Designing a minibinder for the helicase DDX41

Our target is the ATP-binding domain of human DDX41, a probable ATP-dependent RNA helicase. The site combines a largely hydrophobic stretch of helices with neighboring strands and loops, and has polar and charged residues around it.

Here is the target: IPTILSGRDMIGIAFTGSGKTLVFTLPVIMFCLEQEKRLPFSKREGPYGLIICPSRELARQTHGILEYYCRLLQEDSSPLLRCALCIGGMSVKEQMETIRHGVHMMVATPGRLMDLLQKKMVSLDICRYLALDEADRMIDMGFEGDIRTIFSYFKGQRQTLLFSATMPKKIQNFAKSALVKPVTI

And here is the starting design, a helical minibinder of 63 residues: MDYTKKIMLKFIKDFAKNYGPGIVDEFEEAMEEHEREIGEEDDSIWTWILFFIKFLIRVLSRQ

A model of the two together, with the target as the first chain:
Amino acid sequence: IPTILSGRDMIGIAFTGSGKTLVFTLPVIMFCLEQEKRLPFSKREGPYGLIICPSRELARQTHGILEYYCRLLQEDSSPLLRCALCIGGMSVKEQMETIRHGVHMMVATPGRLMDLLQKKMVSLDICRYLALDEADRMIDMGFEGDIRTIFSYFKGQRQTLLFSATMPKKIQNFAKSALVKPVTI
Amino acid sequence: MDYTKKIMLKFIKDFAKNYGPGIVDEFEEAMEEHEREIGEEDDSIWTWILFFIKFLIRVLSRQ
Repeated sequence: IPTILSGRDMIGIAFTGSGKTLVFTLPVIMFCLEQEKRLPFSKREGPYGLIICPSRELARQTHGILEYYCRLLQEDSSPLLRCALCIGGMSVKEQMETIRHGVHMMVATPGRLMDLLQKKMVSLDICRYLALDEADRMIDMGFEGDIRTIFSYFKGQRQTLLFSATMPKKIQNFAKSALVKPVTI
Repeated sequence: MDYTKKIMLKFIKDFAKNYGPGIVDEFEEAMEEHEREIGEEDDSIWTWILFFIKFLIRVLSRQ
């Protein structure tokens, strides 16, 4: 099992605007490159990094950005990093075609991811990095229970990055329970 | 850690296509400053990840 440098969990508050996706996608790519450089993934392993989004459209957009930057890195002889999209309204068969060959990163919506985890079609056993995008929106949409269930599928230590436009008391309480001594940015 | 800096710089150069070329120079200066602050013995990827996130937030806050 490769050695991965652990850091503190992170909270990003008041993020708005179209560029915020780069703030959490680029670090996930950096972590995955570090992991792949130390010990390349075996087939059928992964994800190492997981991004959870409140909506299918945001998840598709985020996945596209990941693919763009992974291709950009390939131009410099970096390893090919593989990304999966795990969202409702998409064929489970198509999602599993990508996942079964092993993926470094996964972008997901809470409901579909929870469903696949419960059916043991996806594993988070080696997942070490979690980003929660638009956490306030996910909680407002009623996904808190799904997200907490997803947390229970992590087997090892993980670093969690939580991004939210607002931080009302409910979101503060969620972050306190989900993160360990986080750095607020 | 030279590899990590190379990757970040590649991301910033691509990012600059949409946000102006001056951010590349700004990023390089910020990297040198961060490196002086943490010392040469710190090989933790996490200090660089936090640095990178803070830099991106700073640039995006201007928009």

Nothing here has been measured: the structures and the effects on binding are all computed predictions. Each step mutates the parent, meaning the best design so far. Mutations are always in the binder, which meets the site with its first and third helices, and the residues it touches are always the target's.

We begin with Asp14His, in the first helix. The aspartate hydrogen-bonds to the target's Tyr68 and Tyr69 and rests against Leu72. The variant ranks about the same, so the parent stays. Histidine keeps only Leu72, which suggests that those hydrogen bonds are dispensable or offset elsewhere.

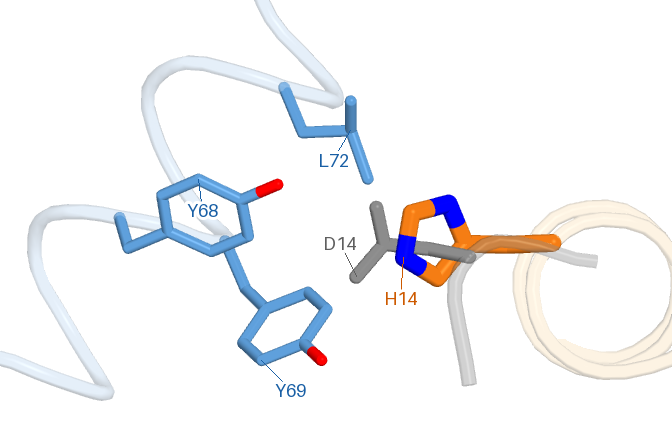
Asp14His, with the old side chain gray, the new one orange, and target residues Tyr68, Tyr69 and Leu72 blue. Each close-up shows one of several predicted models, with close polar atoms joined by dashes; the description keeps to bonds found in a majority of the models.

Step two combines His34Phe in the second helix with Trp46Phe and Lys54Leu in the third. His34 has no steady partner, Lys54 grazes Ile185, and Trp46 lies against Ser6, Gly7, Phe31, Tyr129 and Gln159. This is a poorer predicted binder. Phe34 reaches Pro2 and Leu54 meets Leu5 and Ile185, but Phe46 retains just Phe31 and Tyr129. Its smaller footprint may matter, though we cannot separate the three mutations.

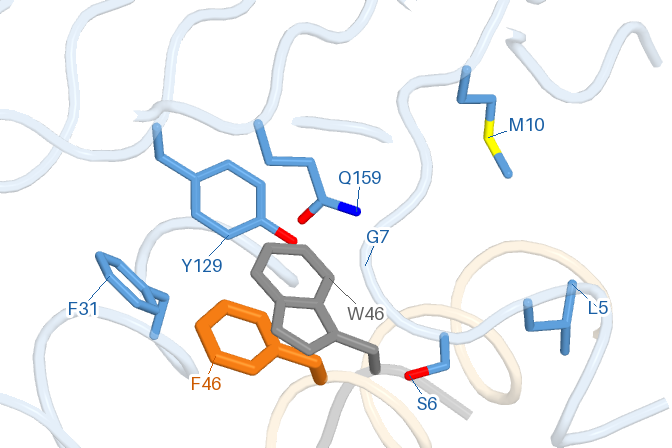
Trp46Phe among target residues including Ser6, Phe31, Tyr129 and Gln159.

Next comes Ile57Lys, in the third helix, where isoleucine touches the target's Phe15, Val23 and Ile185. The ranking hardly moves, and isoleucine stays. Lysine preserves those contacts and hydrogen-bonds to the backbone of Ile13 and Ile185. Its hydrocarbon stem probably substitutes for isoleucine, while the new bonds may only repay the cost of taking a charge out of water.

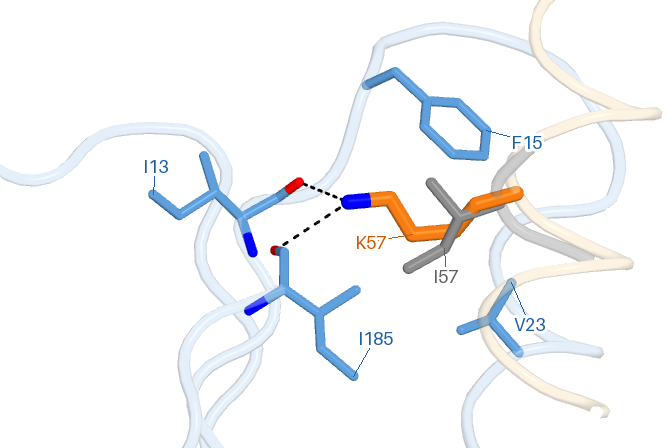
Ile57Lys beside the target's Ile13, Phe15, Val23 and Ile185.

Step four is Trp46Ser alone, replacing the ring that lies against Phe31, Tyr129 and their neighbors. The design ranks lower. Serine hydrogen-bonds to the backbone of Ser6 but gives up the packing, and a small polar group apparently cannot make up for that much buried surface.

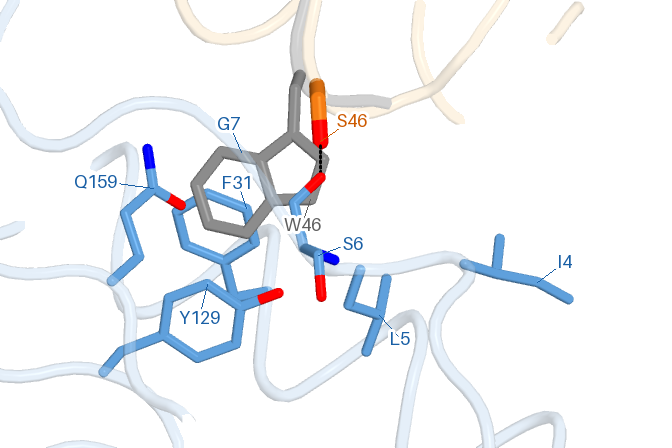
Trp46Ser with nearby target residues, including Ser6, Phe31 and Tyr129.

Now take Ile45Leu, Leu50Trp and Leu60Asn, all in the third helix. Ile45 contacts Leu5 and Glu34, Leu50 sits on Met10, and Leu60 on Gly19. The result is a poorer predicted binder. Leu45 touches Phe31 and Glu34, Trp50 spreads across Ile4, Leu5, Met10, Val183 and Ile185, and Asn60 hydrogen-bonds to the backbone of Thr16 and Gly19. These richer contacts do not explain the decline.

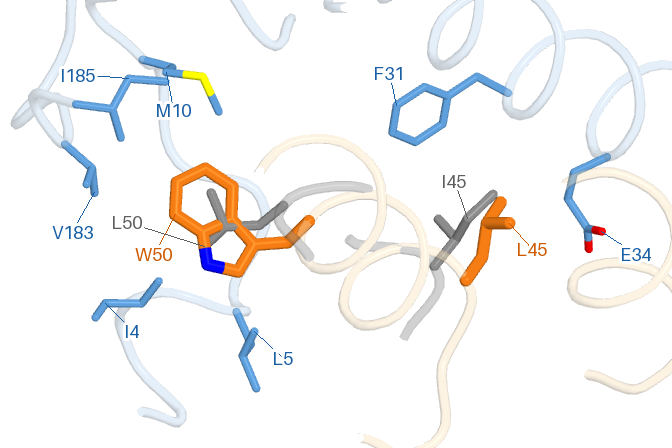
Leu50Trp and Ile45Leu near the target's Leu5, Met10, Phe31, Glu34 and Ile185.

Step six brings Asp14Leu, Phe15Trp and Trp46Gln. Asp14 bonds to Tyr68 and Tyr69, the binder's Phe15 beside it touches Leu22, and Trp46 covers the patch around Phe31. This one ranks lower, and the binder shifts on the target. Trp15 adds Leu26, but Leu14 only brushes Tyr69 and Leu72, and Gln46 holds Gly7 and Gln159 while leaving Phe31 and Tyr129. As with serine, lost aromatic packing is a plausible cause.

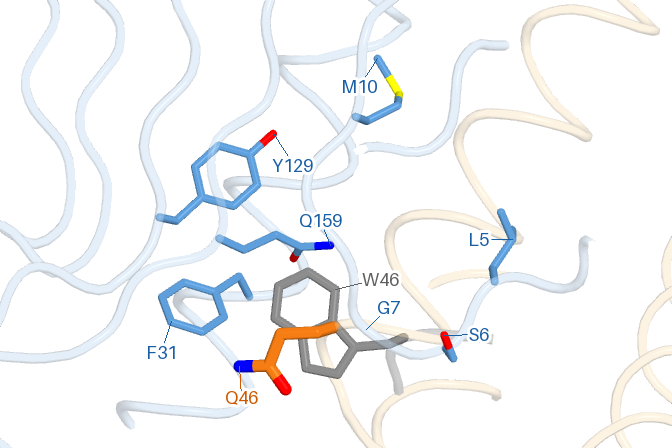
Trp46Gln amid the target's Gly7, Phe31, Tyr129 and Gln159.

Then we have Lys10His, Asp14Trp and Ile53Met. In the first helix, Lys10 leans on Leu72 and forms a salt bridge with Asp76, while Asp14 engages the tyrosines. In the third, Ile53 contacts Met10, Pro27 and Ile185. The variant ranks far lower. It cannot be placed reliably on the target, so there are no new contacts to interpret; losing the charge and adding bulk are only possible explanations.

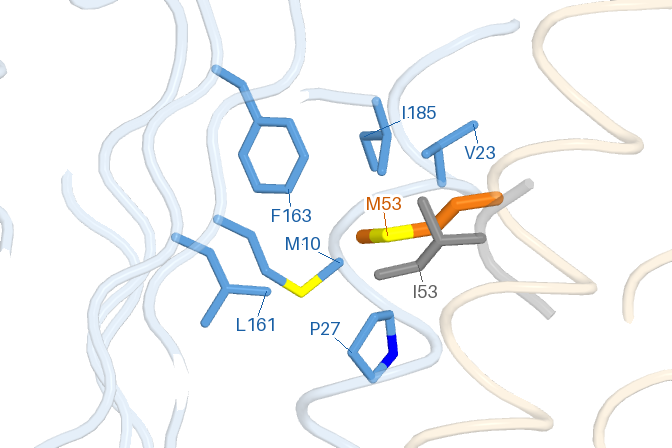
Ile53Met with target residues including Met10, Pro27, Phe163 and Ile185.

Step eight, Ile57Tyr, returns to the isoleucine against the target's Phe15, Val23 and Ile185. It ranks roughly level with the parent and is not kept. Tyrosine trades Val23 for Phe163 and hydrogen-bonds to the backbone of Ile13. This position seems to accept quite different side chains that offer enough nonpolar surface.

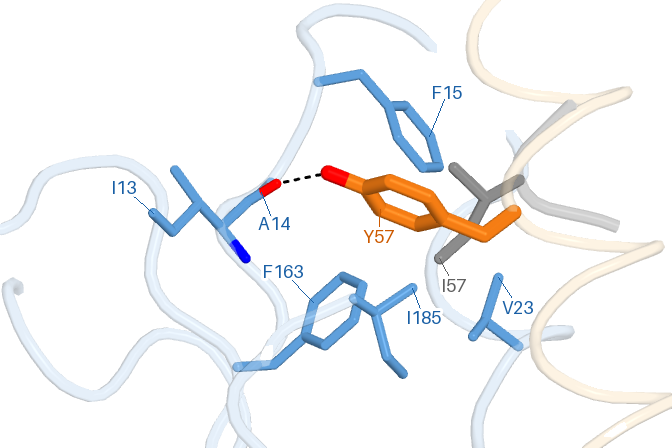
Ile57Tyr beside the target's Ile13, Phe15, Val23, Phe163 and Ile185.

Consider Lys10Gln, Asp14His and Ile53Thr. These replace the salt bridge to Asp76, the bonds to Tyr68 and Tyr69, and the side chain touching Met10, Pro27 and Ile185. The design ranks slightly higher and becomes the parent, carrying all three forward. Gln10 hydrogen-bonds to Asp76, His14 rests on Tyr69 and Leu72, and Thr53 keeps Met10. Elsewhere, the binder's Thr4 gains Met30 and Glu34, and its Ile7 gains Met30. The first helix may sit a little better, but no single mutation can claim the gain.

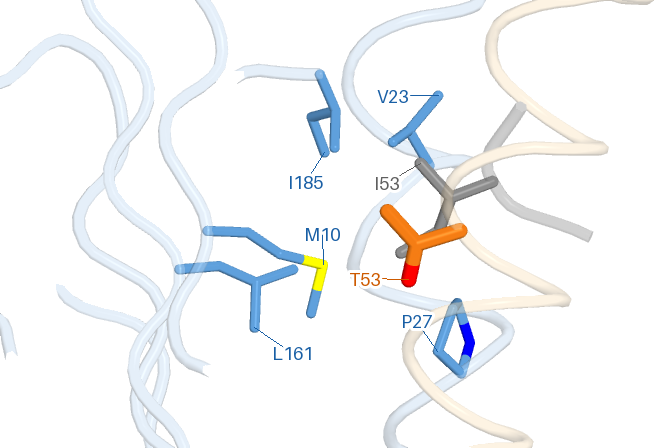
Ile53Thr near the target's Met10, Val23, Pro27, Leu161 and Ile185.

Step ten applies Gln10His, Ile49Met and Leu50Tyr. Gln10 bonds to Asp76, Leu50 touches Met10, and Ile49, in the third helix, nestles among Met30, Phe31, Tyr129 and Gln159. We get a far poorer predicted binder, with no trustworthy placement. The third helix may no longer fit, although histidine at binder position 10 also appears in step seven.

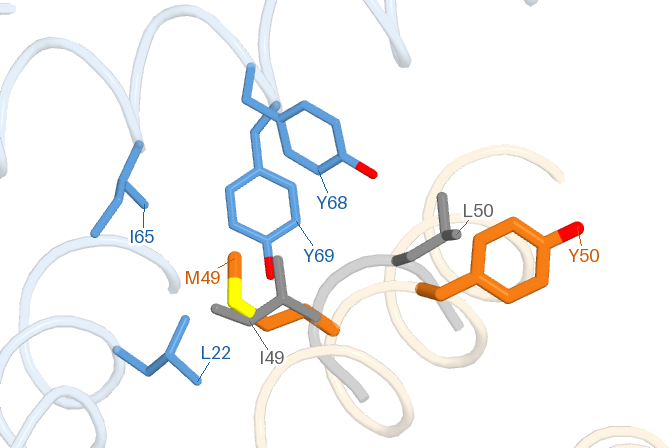
Ile49Met and Leu50Tyr, with the old binder overlaid on the new pose and the target's Leu22, Ile65, Tyr68 and Tyr69 drawn.

Next are Trp46Tyr, Leu50Thr and Ile57Val. In this parent, Trp46 contacts Phe31, Arg128 and Gln159, Leu50 contacts Met10, and Ile57 the target's Phe15, Val23 and Ile185. The combination ranks lower. Tyr46 keeps its predecessor's partners and adds Leu5, and Thr50 adds hydrogen bonds to Gln159 and the Arg8 backbone, but Val57 loses Phe15. Thinner hydrophobic packing at positions 50 and 57 may outweigh the polar gains.

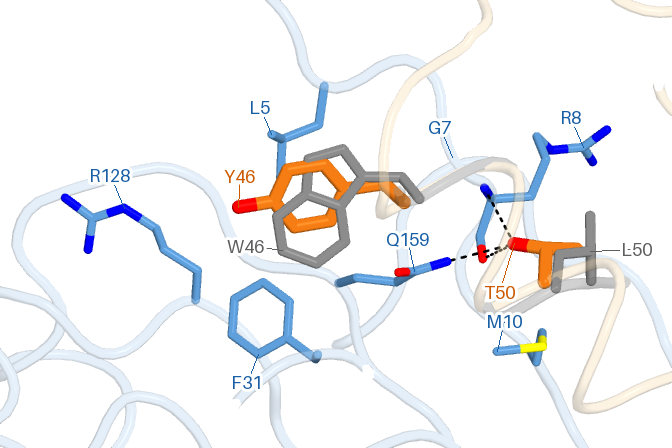
Trp46Tyr and Leu50Thr among the target's Arg8, Met10, Phe31, Arg128 and Gln159.

Step twelve joins Thr4Ala, Leu50Phe and Lys54Leu. Thr4, early in the first helix, touches Met30 and hydrogen-bonds to Glu34; Leu50 and Lys54 lie on Met10 and Ile185, respectively. This design ranks far lower. Ala4 keeps Met30, Phe50 extends to Arg8 and Val183, and Leu54 adds Met10. Meanwhile, the target's Gln159 loses its bond to the Trp46 backbone and its contact with Ile49, so perhaps the new side chains nudge the third helix out of place.

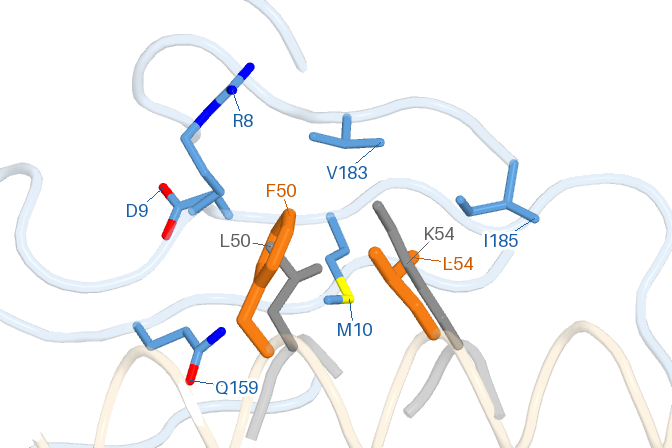
Leu50Phe and Lys54Leu facing the target's Arg8, Met10, Gln159, Val183 and Ile185.

Now for Ile7Asp, Gln10His and Leu60Ile. Ile7, in the first helix, sits against Met30 and Leu33, Gln10 bonds to Asp76, and Leu60 touches Gly19 and Leu22. The variant is a far poorer predicted binder, and its position on the target is uncertain. Burying aspartate against hydrophobic residues should be costly, but His10 is again present and again a suspect.

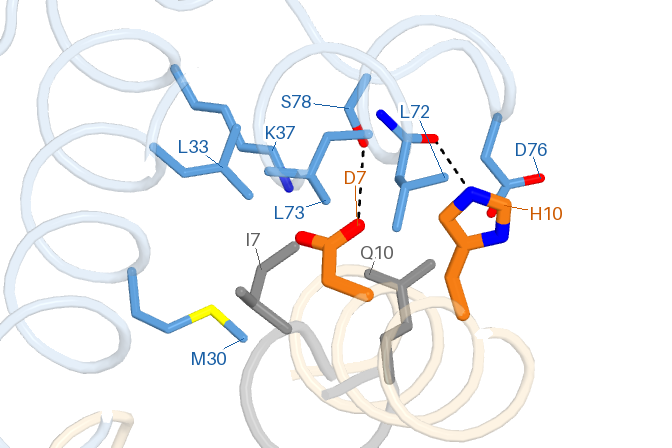
Ile7Asp and Gln10His with target residues including Met30, Leu33 and Asp76.

Step fourteen makes Phe11Leu, Trp46Phe and Thr47Ser. Phe11, in the first helix, fits among Leu26, Ile29, Tyr69 and Leu73. Trp46 lies against Phe31, Arg128 and Gln159, and its neighbor Thr47 against Ser6. The design ranks far higher, and all three mutations pass into the new parent. Leu11 keeps the pocket and adds Met30, Phe46 preserves the packing and the bond from its backbone to Gln159, and Ser47 only skims Ser6 and Gly7. The binder's His14 takes over the Asp76 bond from Gln10, and its Tyr19 reaches Leu22. Smaller side chains may let both helices settle more comfortably. But Trp46Phe also belongs to the lower-ranked design of step two, so we can credit only the combination.

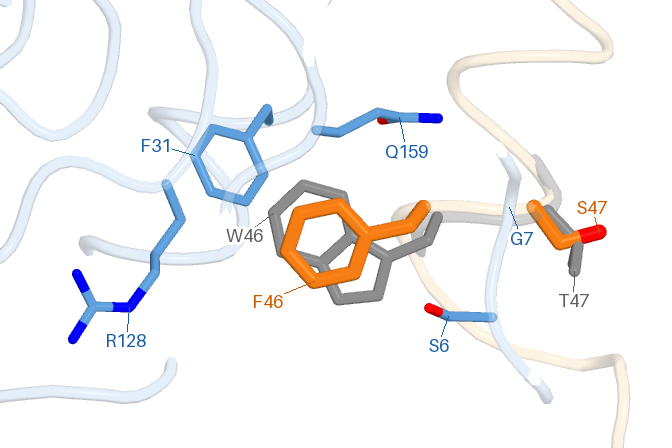
Trp46Phe and Thr47Ser beside the target's Ser6, Gly7, Phe31, Arg128 and Gln159.

Then comes Met8Gln, at a first-helix methionine that touches the target's Met30. The result ranks far lower, with no dependable binding arrangement. Glutamine is similar in size but polar, so the likely lesson is that this contact needs a hydrophobic side chain.

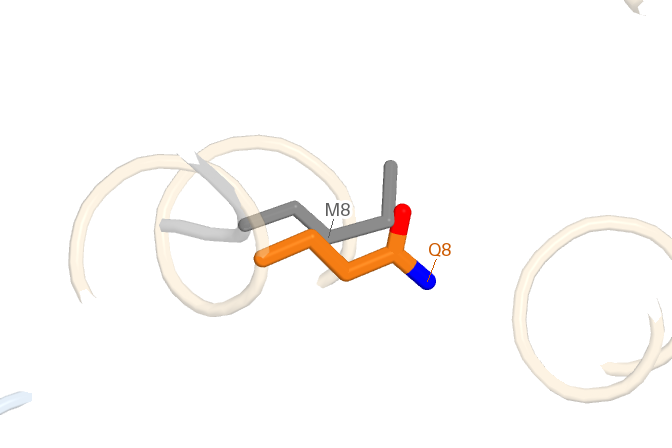
Met8Gln, with the old binder overlaid on the new pose and no target residue close enough to draw.

Step sixteen is Thr4Ala alone, replacing the threonine that touches Met30 and bonds to Glu34. This is a slightly better predicted binder, and the mutation is kept. Alanine retains Met30 without the hydrogen bond; its stronger preference for a helix may more than cover the loss. That points to the other mutations in step twelve, although the parent there is different.

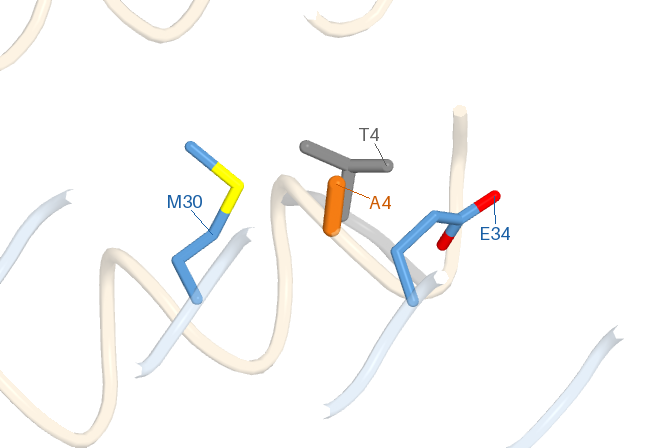
Thr4Ala next to the target's Met30 and Glu34.

This gives us the best design overall, a far better predicted binder than the start, with a confidently modelled interface. It carries Thr4Ala, Lys10Gln, Phe11Leu, Asp14His, Trp46Phe, Thr47Ser and Ile53Thr.

Its sequence is: MDYAKKIMLQLIKHFAKNYGPGIVDEFEEAMEEHEREIGEEDDSIFSWILFFTKFLIRVLSRQ

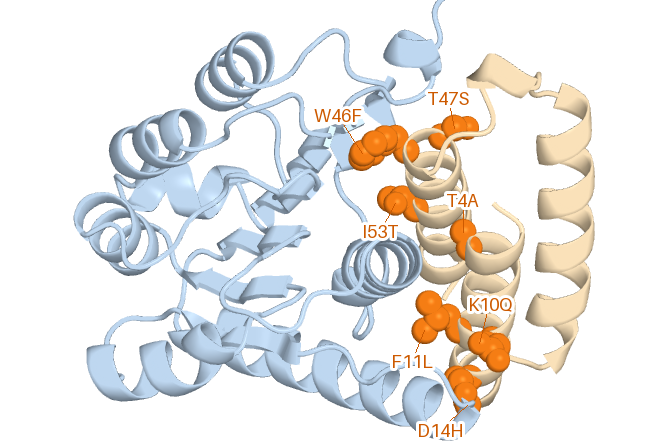
The whole final complex, with the target pale blue, the binder pale orange, and side chains that differ from the start as orange spheres.

So what does this target want? The predictions favor two helices presenting a mostly hydrophobic face. On the binder's first helix, that means a small Ala4 and nonpolar Ile7 and Met8 around the target's Met30, with Leu11 in the pocket formed by Leu26, Ile29, Tyr69 and Leu73. At the edge, the binder's His14 offers Asp76 a polar partner.

On the third helix, they favor an aromatic ring at position 46 against the target's Phe31, supported by Ile45 and Ile49. The binder's Phe52 and Leu56, never varied here, cover Leu26 and Pro27. Modest side chains, Leu50 and Thr53, suit the target's Met10, while position 57 tolerates isoleucine, lysine or tyrosine.

The predictions most clearly disfavor glutamine at binder position 8 and serine at 46, both polar replacements at hydrophobic contacts. With less certainty, because these come only in combinations, they also disfavor aspartate at 7, histidine at 10 and aromatic bulk at 50. Throughout, they appear to reward a comfortable hydrophobic fit more than extra contacts or hydrogen bonds.